Mutations in a minibinder against a Streptomyces tail specific protease domain-containing protein

The target is a tail specific protease domain-containing protein from Streptomyces.

Target sequence: MRDLDRHRPKGWVVDLRGNAGGSMYPMLTVLAPLLGHGRLGSFVDAAGEVSGRWLLRGGVVYVDDEALSATPHPYLPAEPEPPVAVLIDGRTMSAGETTLIAFLGMPRVRTFGAPTAGLATGNVAVDLADGAVLVLTVAREADRTGRLYGNAPIAPDQPTPGDADALTDAVAWLRSVRTSSPGGSRVKG

Starting binder sequence: MKRMPRVVLNLLELYDEDGKIIKDFTLKIINEDTGIVTVLPYKEIEDDGIVIIKLESTYTYKR

Predicted complex (target, then binder):
Amino acid sequence: MRDLDRHRPKGWVVDLRGNAGGSMYPMLTVLAPLLGHGRLGSFVDAAGEVSGRWLLRGGVVYVDDEALSATPHPYLPAEPEPPVAVLIDGRTMSAGETTLIAFLGMPRVRTFGAPTAGLATGNVAVDLADGAVLVLTVAREADRTGRLYGNAPIAPDQPTPGDADALTDAVAWLRSVRTSSPGGSRVKG
Amino acid sequence: MKRMPRVVLNLLELYDEDGKIIKDFTLKIINEDTGIVTVLPYKEIEDDGIVIIKLESTYTYKR
């Protein structure tokens, strides 16, 4: 197994463009080394009650008490909140947005690209007699700070117009963050 | 008591001809009670000390 201390990345890019979702469990599990420690986010029901917490402890991601992997992720970073650029676009949906939300509120995370689809909700479709469909939002998702995301697109911190390359902007940002301060100016006395 | 899926995460480091780490694998999660298999394609490339992870949509099938 490679010695991670010798090859620490300057930064990370997590590319969620075109990620239409599926299961959040494997997505959060493979990304666990980047997600810090403790609270990642939560599901929030229509009554405003937390209905499922996303937690990271000891390299294992949990939803409530359900561990999402049998073993800890083998790569724990020396710095629990590394610089991460997250790429998103209009095809980032559902569990892809859940994965994005798990990063939101982290101190050195920045998002690039285009607004997401806005499907980071639990919804119920009700067919009406005239063939119309009523879509009811029955759950929302909150990030680690408690900010709710609902039935609306999640905008990137740094929009990338049209066919421009969000990856290029992300790499440029990661290089600027690494050169500006590895934490010296943020230390509290 | 709970019937829960088991996720086994085995990360193997692969290197290209230039010595760069490539992690290109497919994660399968099998629910033994239902036979449903969830698949996550995963790709990781390192360039100039920046690691790029492409995370695709998952999909499912029944065994």

All structures and binding outcomes described here are in silico predictions, not measurements.

Design 1. L11Y+E56N appears strongly detrimental to predicted binding. In the starting design, binder L11 only grazes target H73 and P74, and binder E56 hydrogen bonds to target N19 through its backbone. Asparagine could in principle keep that bond, so these contacts do not explain why the mutant cannot be placed reliably on the target. The starting design remains the running best.

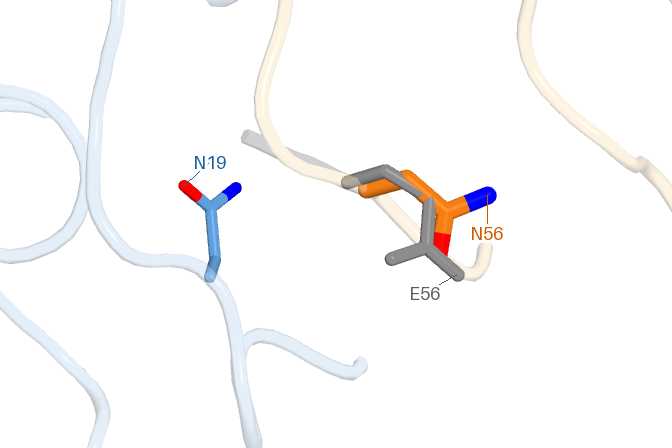
Binder mutation E56N beside target N19, with the old side chain in gray, the new one in orange and the target in blue. Here and below, any dashes link polar atoms that lie close in one sampled model; only those that persist from model to model count as bonds in the text.

Design 2. Model output for R6L+I21Q+L55R shows severely impaired binding. Binder R6 and I21 contribute little contact, whereas L55 lies against target L16, M27 and L31 and pairs its backbone with target D15. The mutant has no dependable binding mode, plausibly because arginine brings a charge into this hydrophobic site. The mutations are discarded.

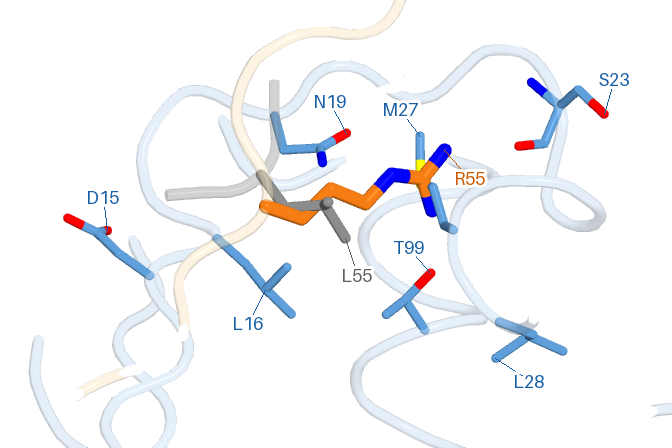
L55R overlaid on the earlier design's pose, near target D15, L16, N19 and M27.

Design 3. G19N+E46D+K54M is predicted to weaken binding greatly and is dropped. Of these binder positions, only K54 is closely engaged, forming a salt bridge with target D15 and a hydrogen bond to the backbone of target R17. A methionine side chain can supply neither, which may be why the modelled complex becomes uncertain.

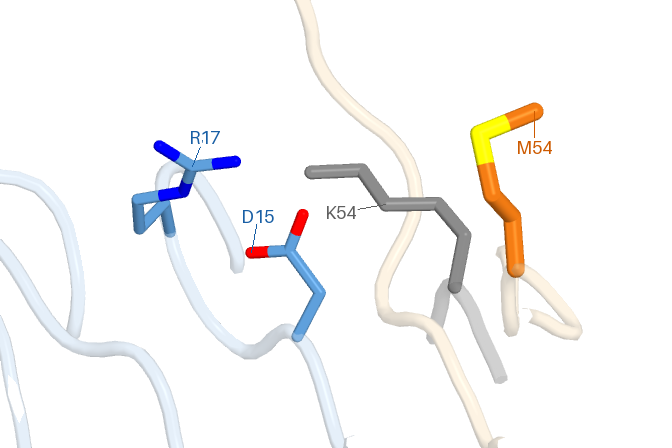
K54M with target D15 and R17.

Design 4. P5K+L27D+E46D appears highly detrimental to modelled binding, and the running best stands. Binder L27 rests on target P26, while binder P5 and E46 make little or no contact. No trustworthy bound structure emerges, but a short, charged aspartate is probably a poor partner for the nonpolar proline ring.

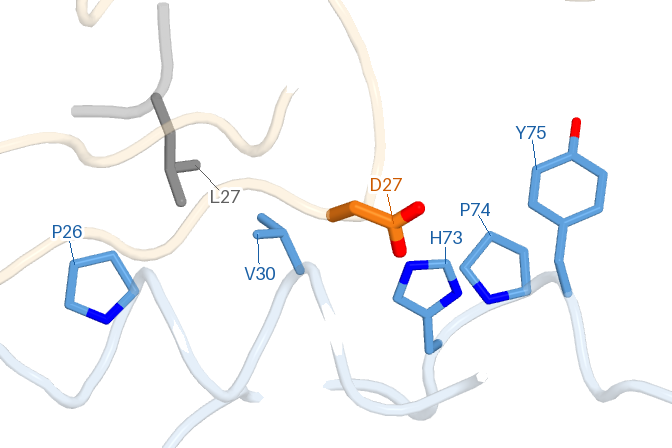
L27D superimposed on the earlier design's pose, with target P26, V30 and Y75.

Design 5. For I50S+K54W, the model reports greatly impaired binding and no settled placement. Binder I50 normally contacts V171 and L174 on a target helix, and serine offers them far less nonpolar surface. Tryptophan at binder position 54 adds bulk and removes the charge that pairs with target D15. Either mutation could be responsible, and neither is kept.

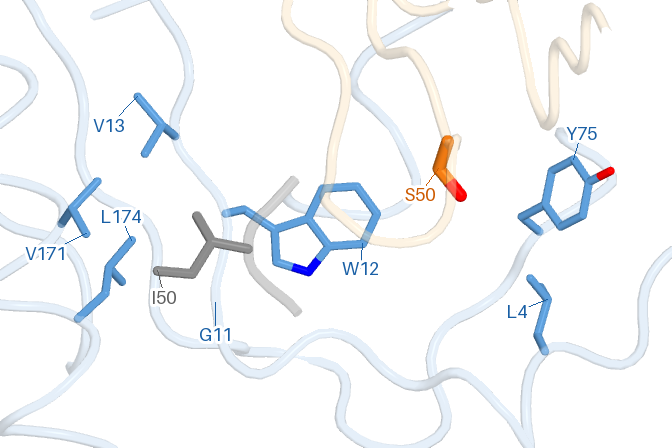
I50S overlaid on the earlier design's pose, near target V13, V171 and L174.

Design 6. E13Y+T38K+L40M sharply weakens computed binding and is rejected. In the running best, binder E13 contacts target R2, binder T38 brushes target S23 and P26, and binder L40 covers target P26, M27 and V30. Flexible methionine may fit that patch less well than branched leucine, but the mutant's position is too uncertain to show this.

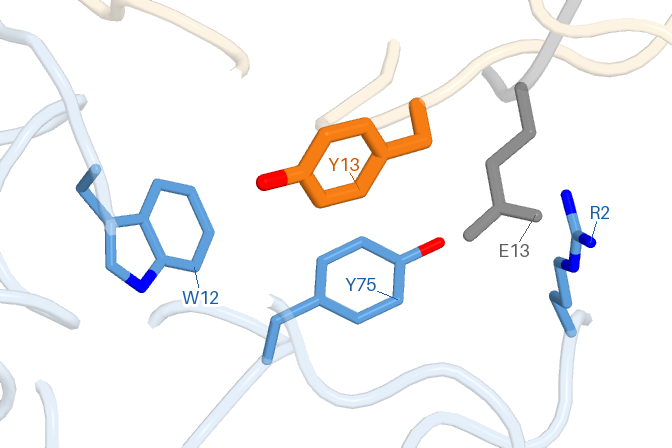
E13Y superimposed on the earlier design's pose, with target R2, W12 and Y75.

Design 7. I52W+K54Y appears very detrimental to predicted binding and is not retained. Both positions lie on one face of the binder's fourth strand, with I52 against target V13 and L167, and K54 against target D15. The model finds no convincing complex. Two aromatic side chains may crowd this face and hinder the strand's backbone pairing with the target.

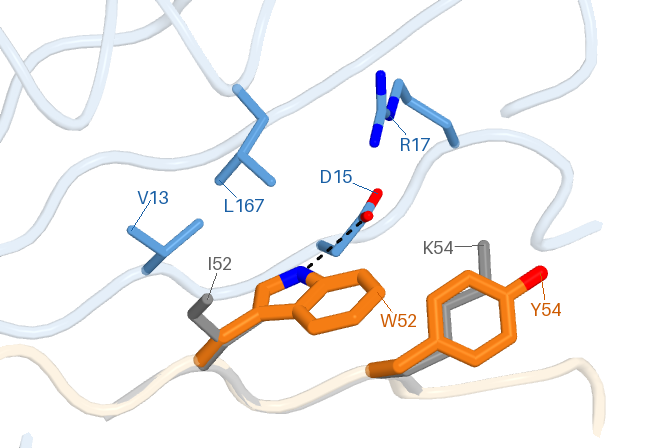
I52W+K54Y with target V13, D15, R17 and L167.

Design 8. Model output for K23I+D48N shows greatly improved binding, and this design becomes the running best. Binder position 23 has no steady target contact before or after. In a binder loop, D48 forms salt bridges with target K10 and R175, which neutral N48 only skims. Elsewhere, binder E44 gains contact with target Y75. Exposed salt bridges often contribute little because water competes for the charges, and releasing these may let the binder settle differently. The contacts do not fully explain so large a gain, and neither mutation can be credited alone.

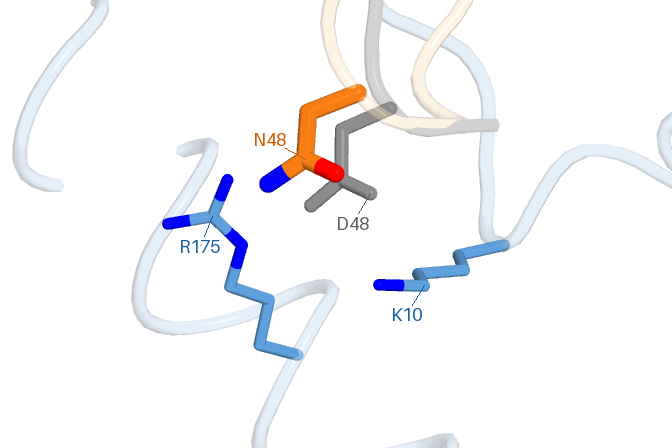
D48N with target K10 and R175.

Design 9. L27F+E46A+S57M is predicted to weaken binding severely relative to the new running best, and is discarded. Binder S57 donates a hydrogen bond to the backbone of target A20, which a methionine side chain cannot do. Phenylalanine may also be too large where binder L27 meets target P26, while binder E46 is peripheral. No reliable complex is available to separate these effects.

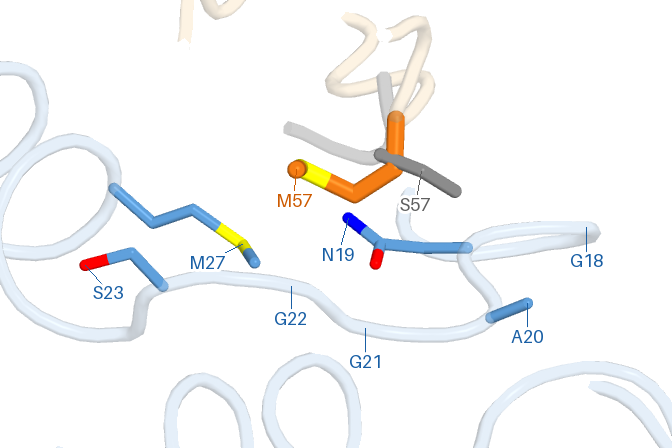
S57M beside the target loop from G18 to S23 and target M27.

Design 10. L27Y+E44D+L55A appears strongly detrimental in the model, leaving the bound arrangement unresolved. Alanine probably underfills the site that binder L55 occupies among target L16, M27 and L31. Aspartate may be too short to keep the hydrogen bond from binder E44 to target Y75, and tyrosine adds bulk beside target P26. The running best is unchanged.

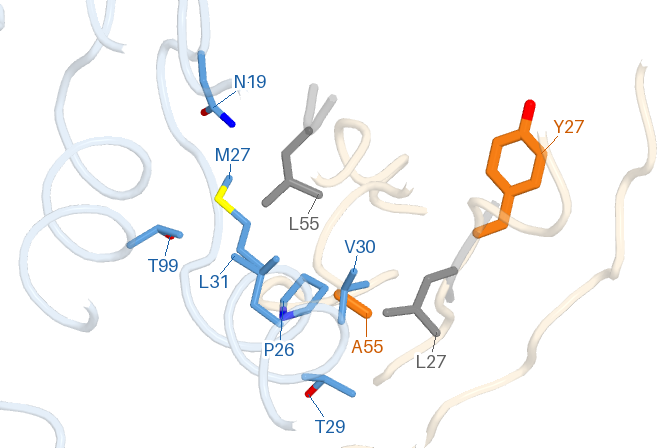
L55A and L27Y overlaid on the earlier design's pose, with target P26, M27, V30 and L31.

Design 11. For V7A+L27A+L55I, the model gives greatly impaired binding. Binder I55 keeps leucine's hydrophobic partners and its backbone bonds to target D15 and N19. The visible losses lie elsewhere: binder A7 scarcely reaches target S69, binder A27 leaves target P26 and only grazes V30, and binder E44 no longer rests on target Y75. This suggests that contacts outside the fourth strand matter, although a cost from isoleucine's different branching cannot be excluded. The design is dropped.

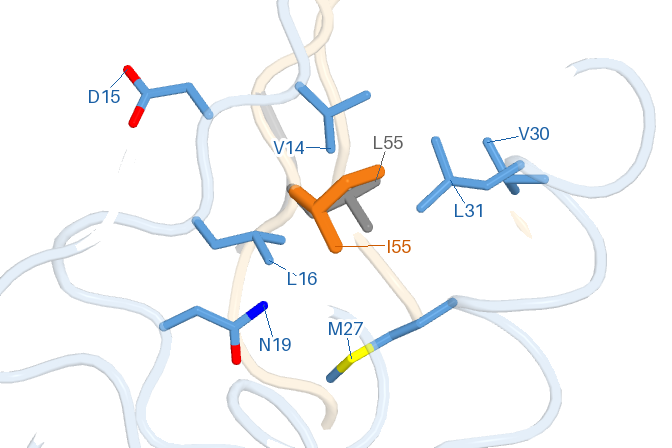
L55I with target D15, L16, N19, M27 and L31.

Design 12. M4F+E44D+L55W markedly weakens predicted binding and is not carried forward. Binder M4 has only a marginal contact with target S69, so the other mutations are likelier reasons that no credible complex forms. Tryptophan may overfill the site lined by target L16, M27 and L31, and aspartate again shortens the reach toward target Y75.

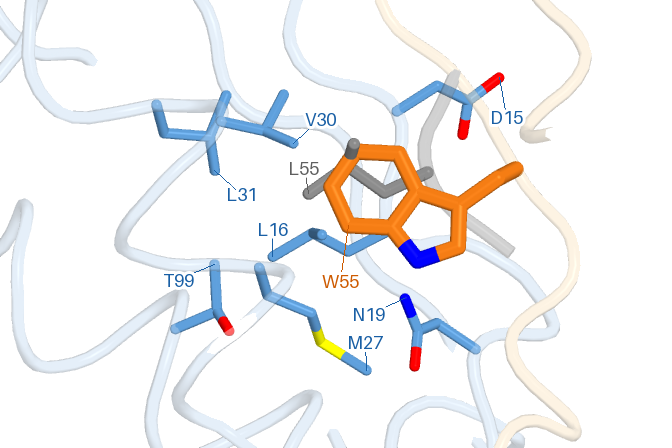
L55W among target L16, M27, V30 and L31.

Design 13. L27E+G49Y appears highly detrimental to computed binding, and the running best holds. Binder G49, in the loop entering the fourth strand, shares a backbone hydrogen bond with target K10. Glycine permits backbone angles that tyrosine disfavors, so the loop may distort, while glutamate puts a charge beside target P26. The mutant's placement is too doubtful to confirm either idea.

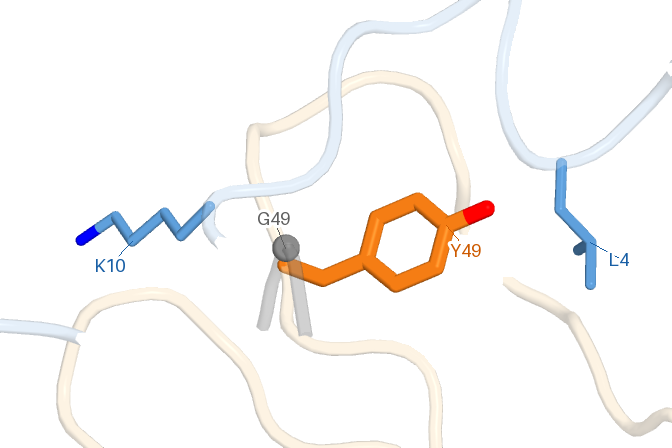
G49Y with target L4 and K10.

Design 14. Model output for E13D+I29F+Y42F shows improved binding, making this the running best, with K23I+D48N retained. On the binder's second strand, I29 contacts only target P26, whereas F29 spreads across target Y25, P26, T29 and L68. Binder F42 keeps tyrosine's contact with target V30, and binder position 13 has no persistent contact in either design. The broader nonpolar contact is a plausible contributor, but the three mutations are tested only as a set.

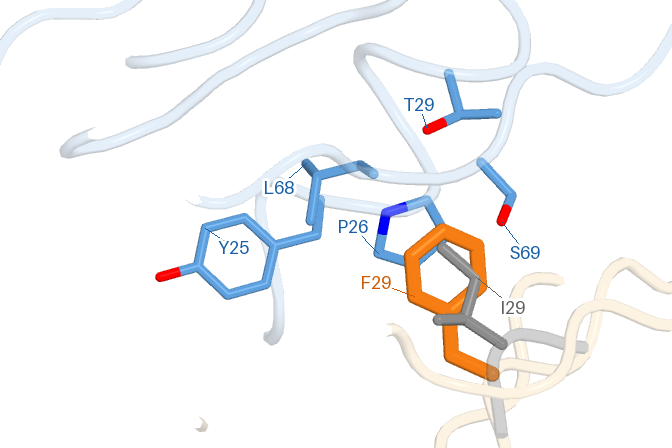
I29F with target Y25, P26, T29 and L68.

Design 15. F29M+N48Q+I52F is expected to weaken binding greatly and is rejected. Methionine removes the ring facing target Y25 and P26, and glutamine lengthens a binder residue that hardly meets target R175. Phenylalanine replaces binder I52 against target V13 and L167. As with tryptophan in design 7, no well-defined complex results, suggesting limited room for an aromatic ring there.

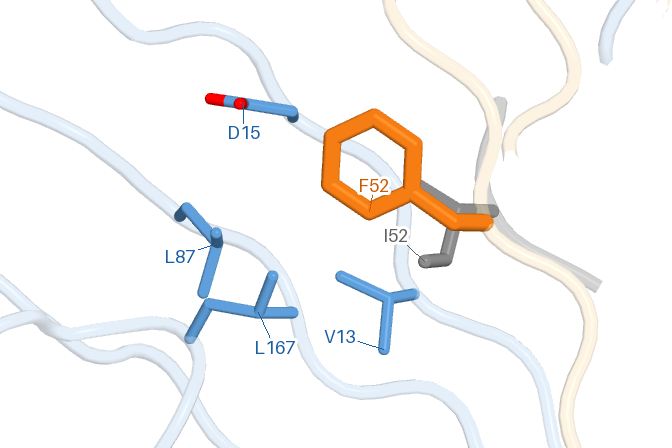
I52F with target V13, D15, L87 and L167.

Design 16. E46F+S57T appears largely inconsequential for predicted binding. Binder T57 preserves the hydrogen bond to the backbone of target A20 and adds packing against that residue, while binder T58 gains a hydrogen bond to the backbone of target G21. Binder F46, like glutamate, only brushes target Y75. Keeping a small hydroxyl side chain may explain why this design fares better than the one carrying S57M. The added contacts bring no clear gain, and the running best stays.

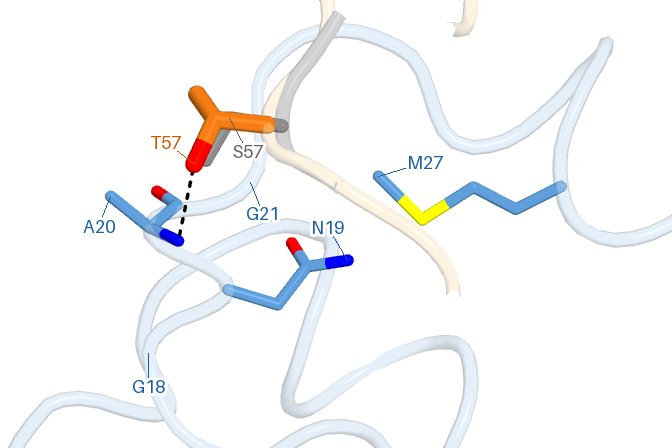
S57T with target N19, A20, G21 and M27.

Design 17. For F29I+E46F, the model reports essentially unaltered binding, and the mutations are not adopted. Binder I29 keeps target Y25 and P26 but loses T29 and L68, while binder F46 now lies against target L4. The new contact may offset those lost, or phenylalanine at position 29 may matter less than design 14 suggests.

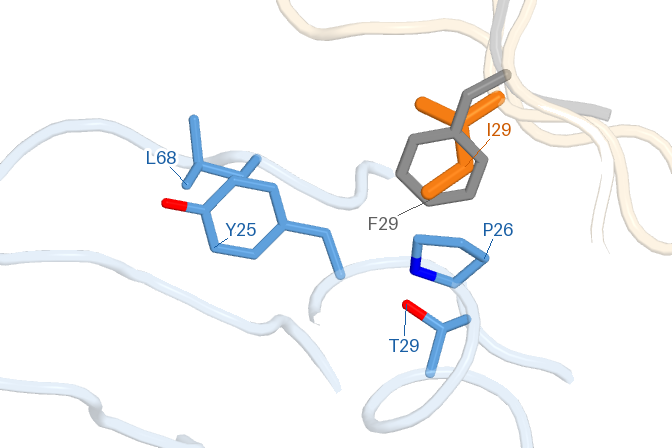
F29I with target Y25, P26, T29 and L68.

Design 18. L27S+K54Q+L55H drastically weakens modelled binding and is discarded. Serine shrinks binder L27, which contacts target P26 and T29. Glutamine removes the positive charge beside target D15, and histidine brings a polar ring to target L16, M27, V30 and L31. The binder cannot be positioned with confidence, consistent with a poorer match at both leucine sites.

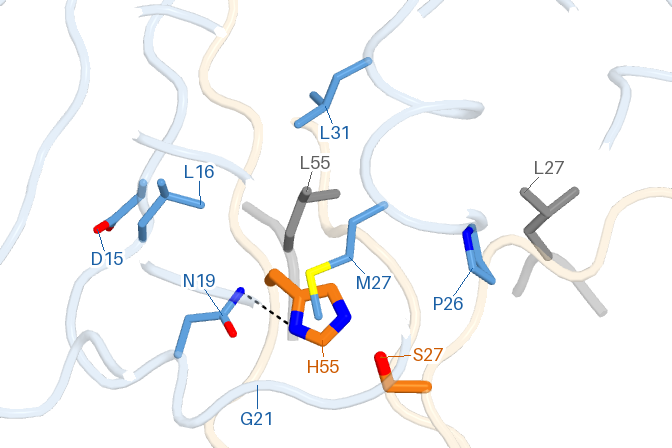
L55H and L27S overlaid on the earlier design's pose, with target L16, P26, M27 and L31.

Design 14 is the best overall. It carries E13D+K23I+I29F+Y42F+D48N, has a confidently modelled interface and is predicted to bind far better than the starting design.

Final binder sequence: MKRMPRVVLNLLDLYDEDGKIIIDFTLKFINEDTGIVTVLPFKEIEDNGIVIIKLESTYTYKR

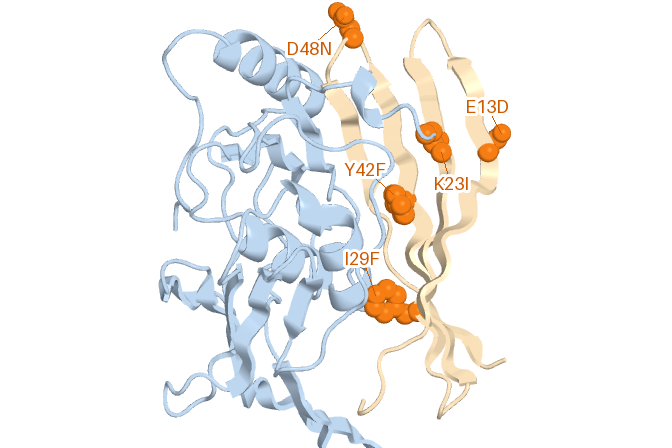
The final complex, with the target in pale blue, the binder in pale orange and side chains that differ from the start as orange spheres.

The predictions favor a binder whose residues 49 to 58 run along the target, with backbone hydrogen bonds to target K10, G11, V13, D15 and G21. The strand within this segment suits medium-sized aliphatic side chains: I50 against target L174, V51 against target P9, W12 and Y75, I52 against target V13 and L167, I53 against target W12 and L31, and L55 against target L16, M27, V30 and L31. The favored designs also keep glycine at binder position 49, lysine at 54 and serine or threonine at 57.

A second nonpolar surface, formed by binder L27, F29, L40 and F42, covers the target helix around P26 and V30. Every design that replaces L27 fares much worse, whereas position 29 appears to accept phenylalanine or isoleucine. At the edges, binder M4, V7 and L9 contact the target loop containing S69 and T71, and binder E44 contacts target Y75. The largest predicted gain comes from K23I+D48N, so salt bridges from binder position 48 appear dispensable.

The predictions disfavor designs with charged, polar, very small or bulky replacements at binder positions 27 and 55, aromatic rings at 49, 52 or 54, serine at 50, or a shorter side chain at 44. Because every design combines mutations, each of these single-position preferences remains an inference.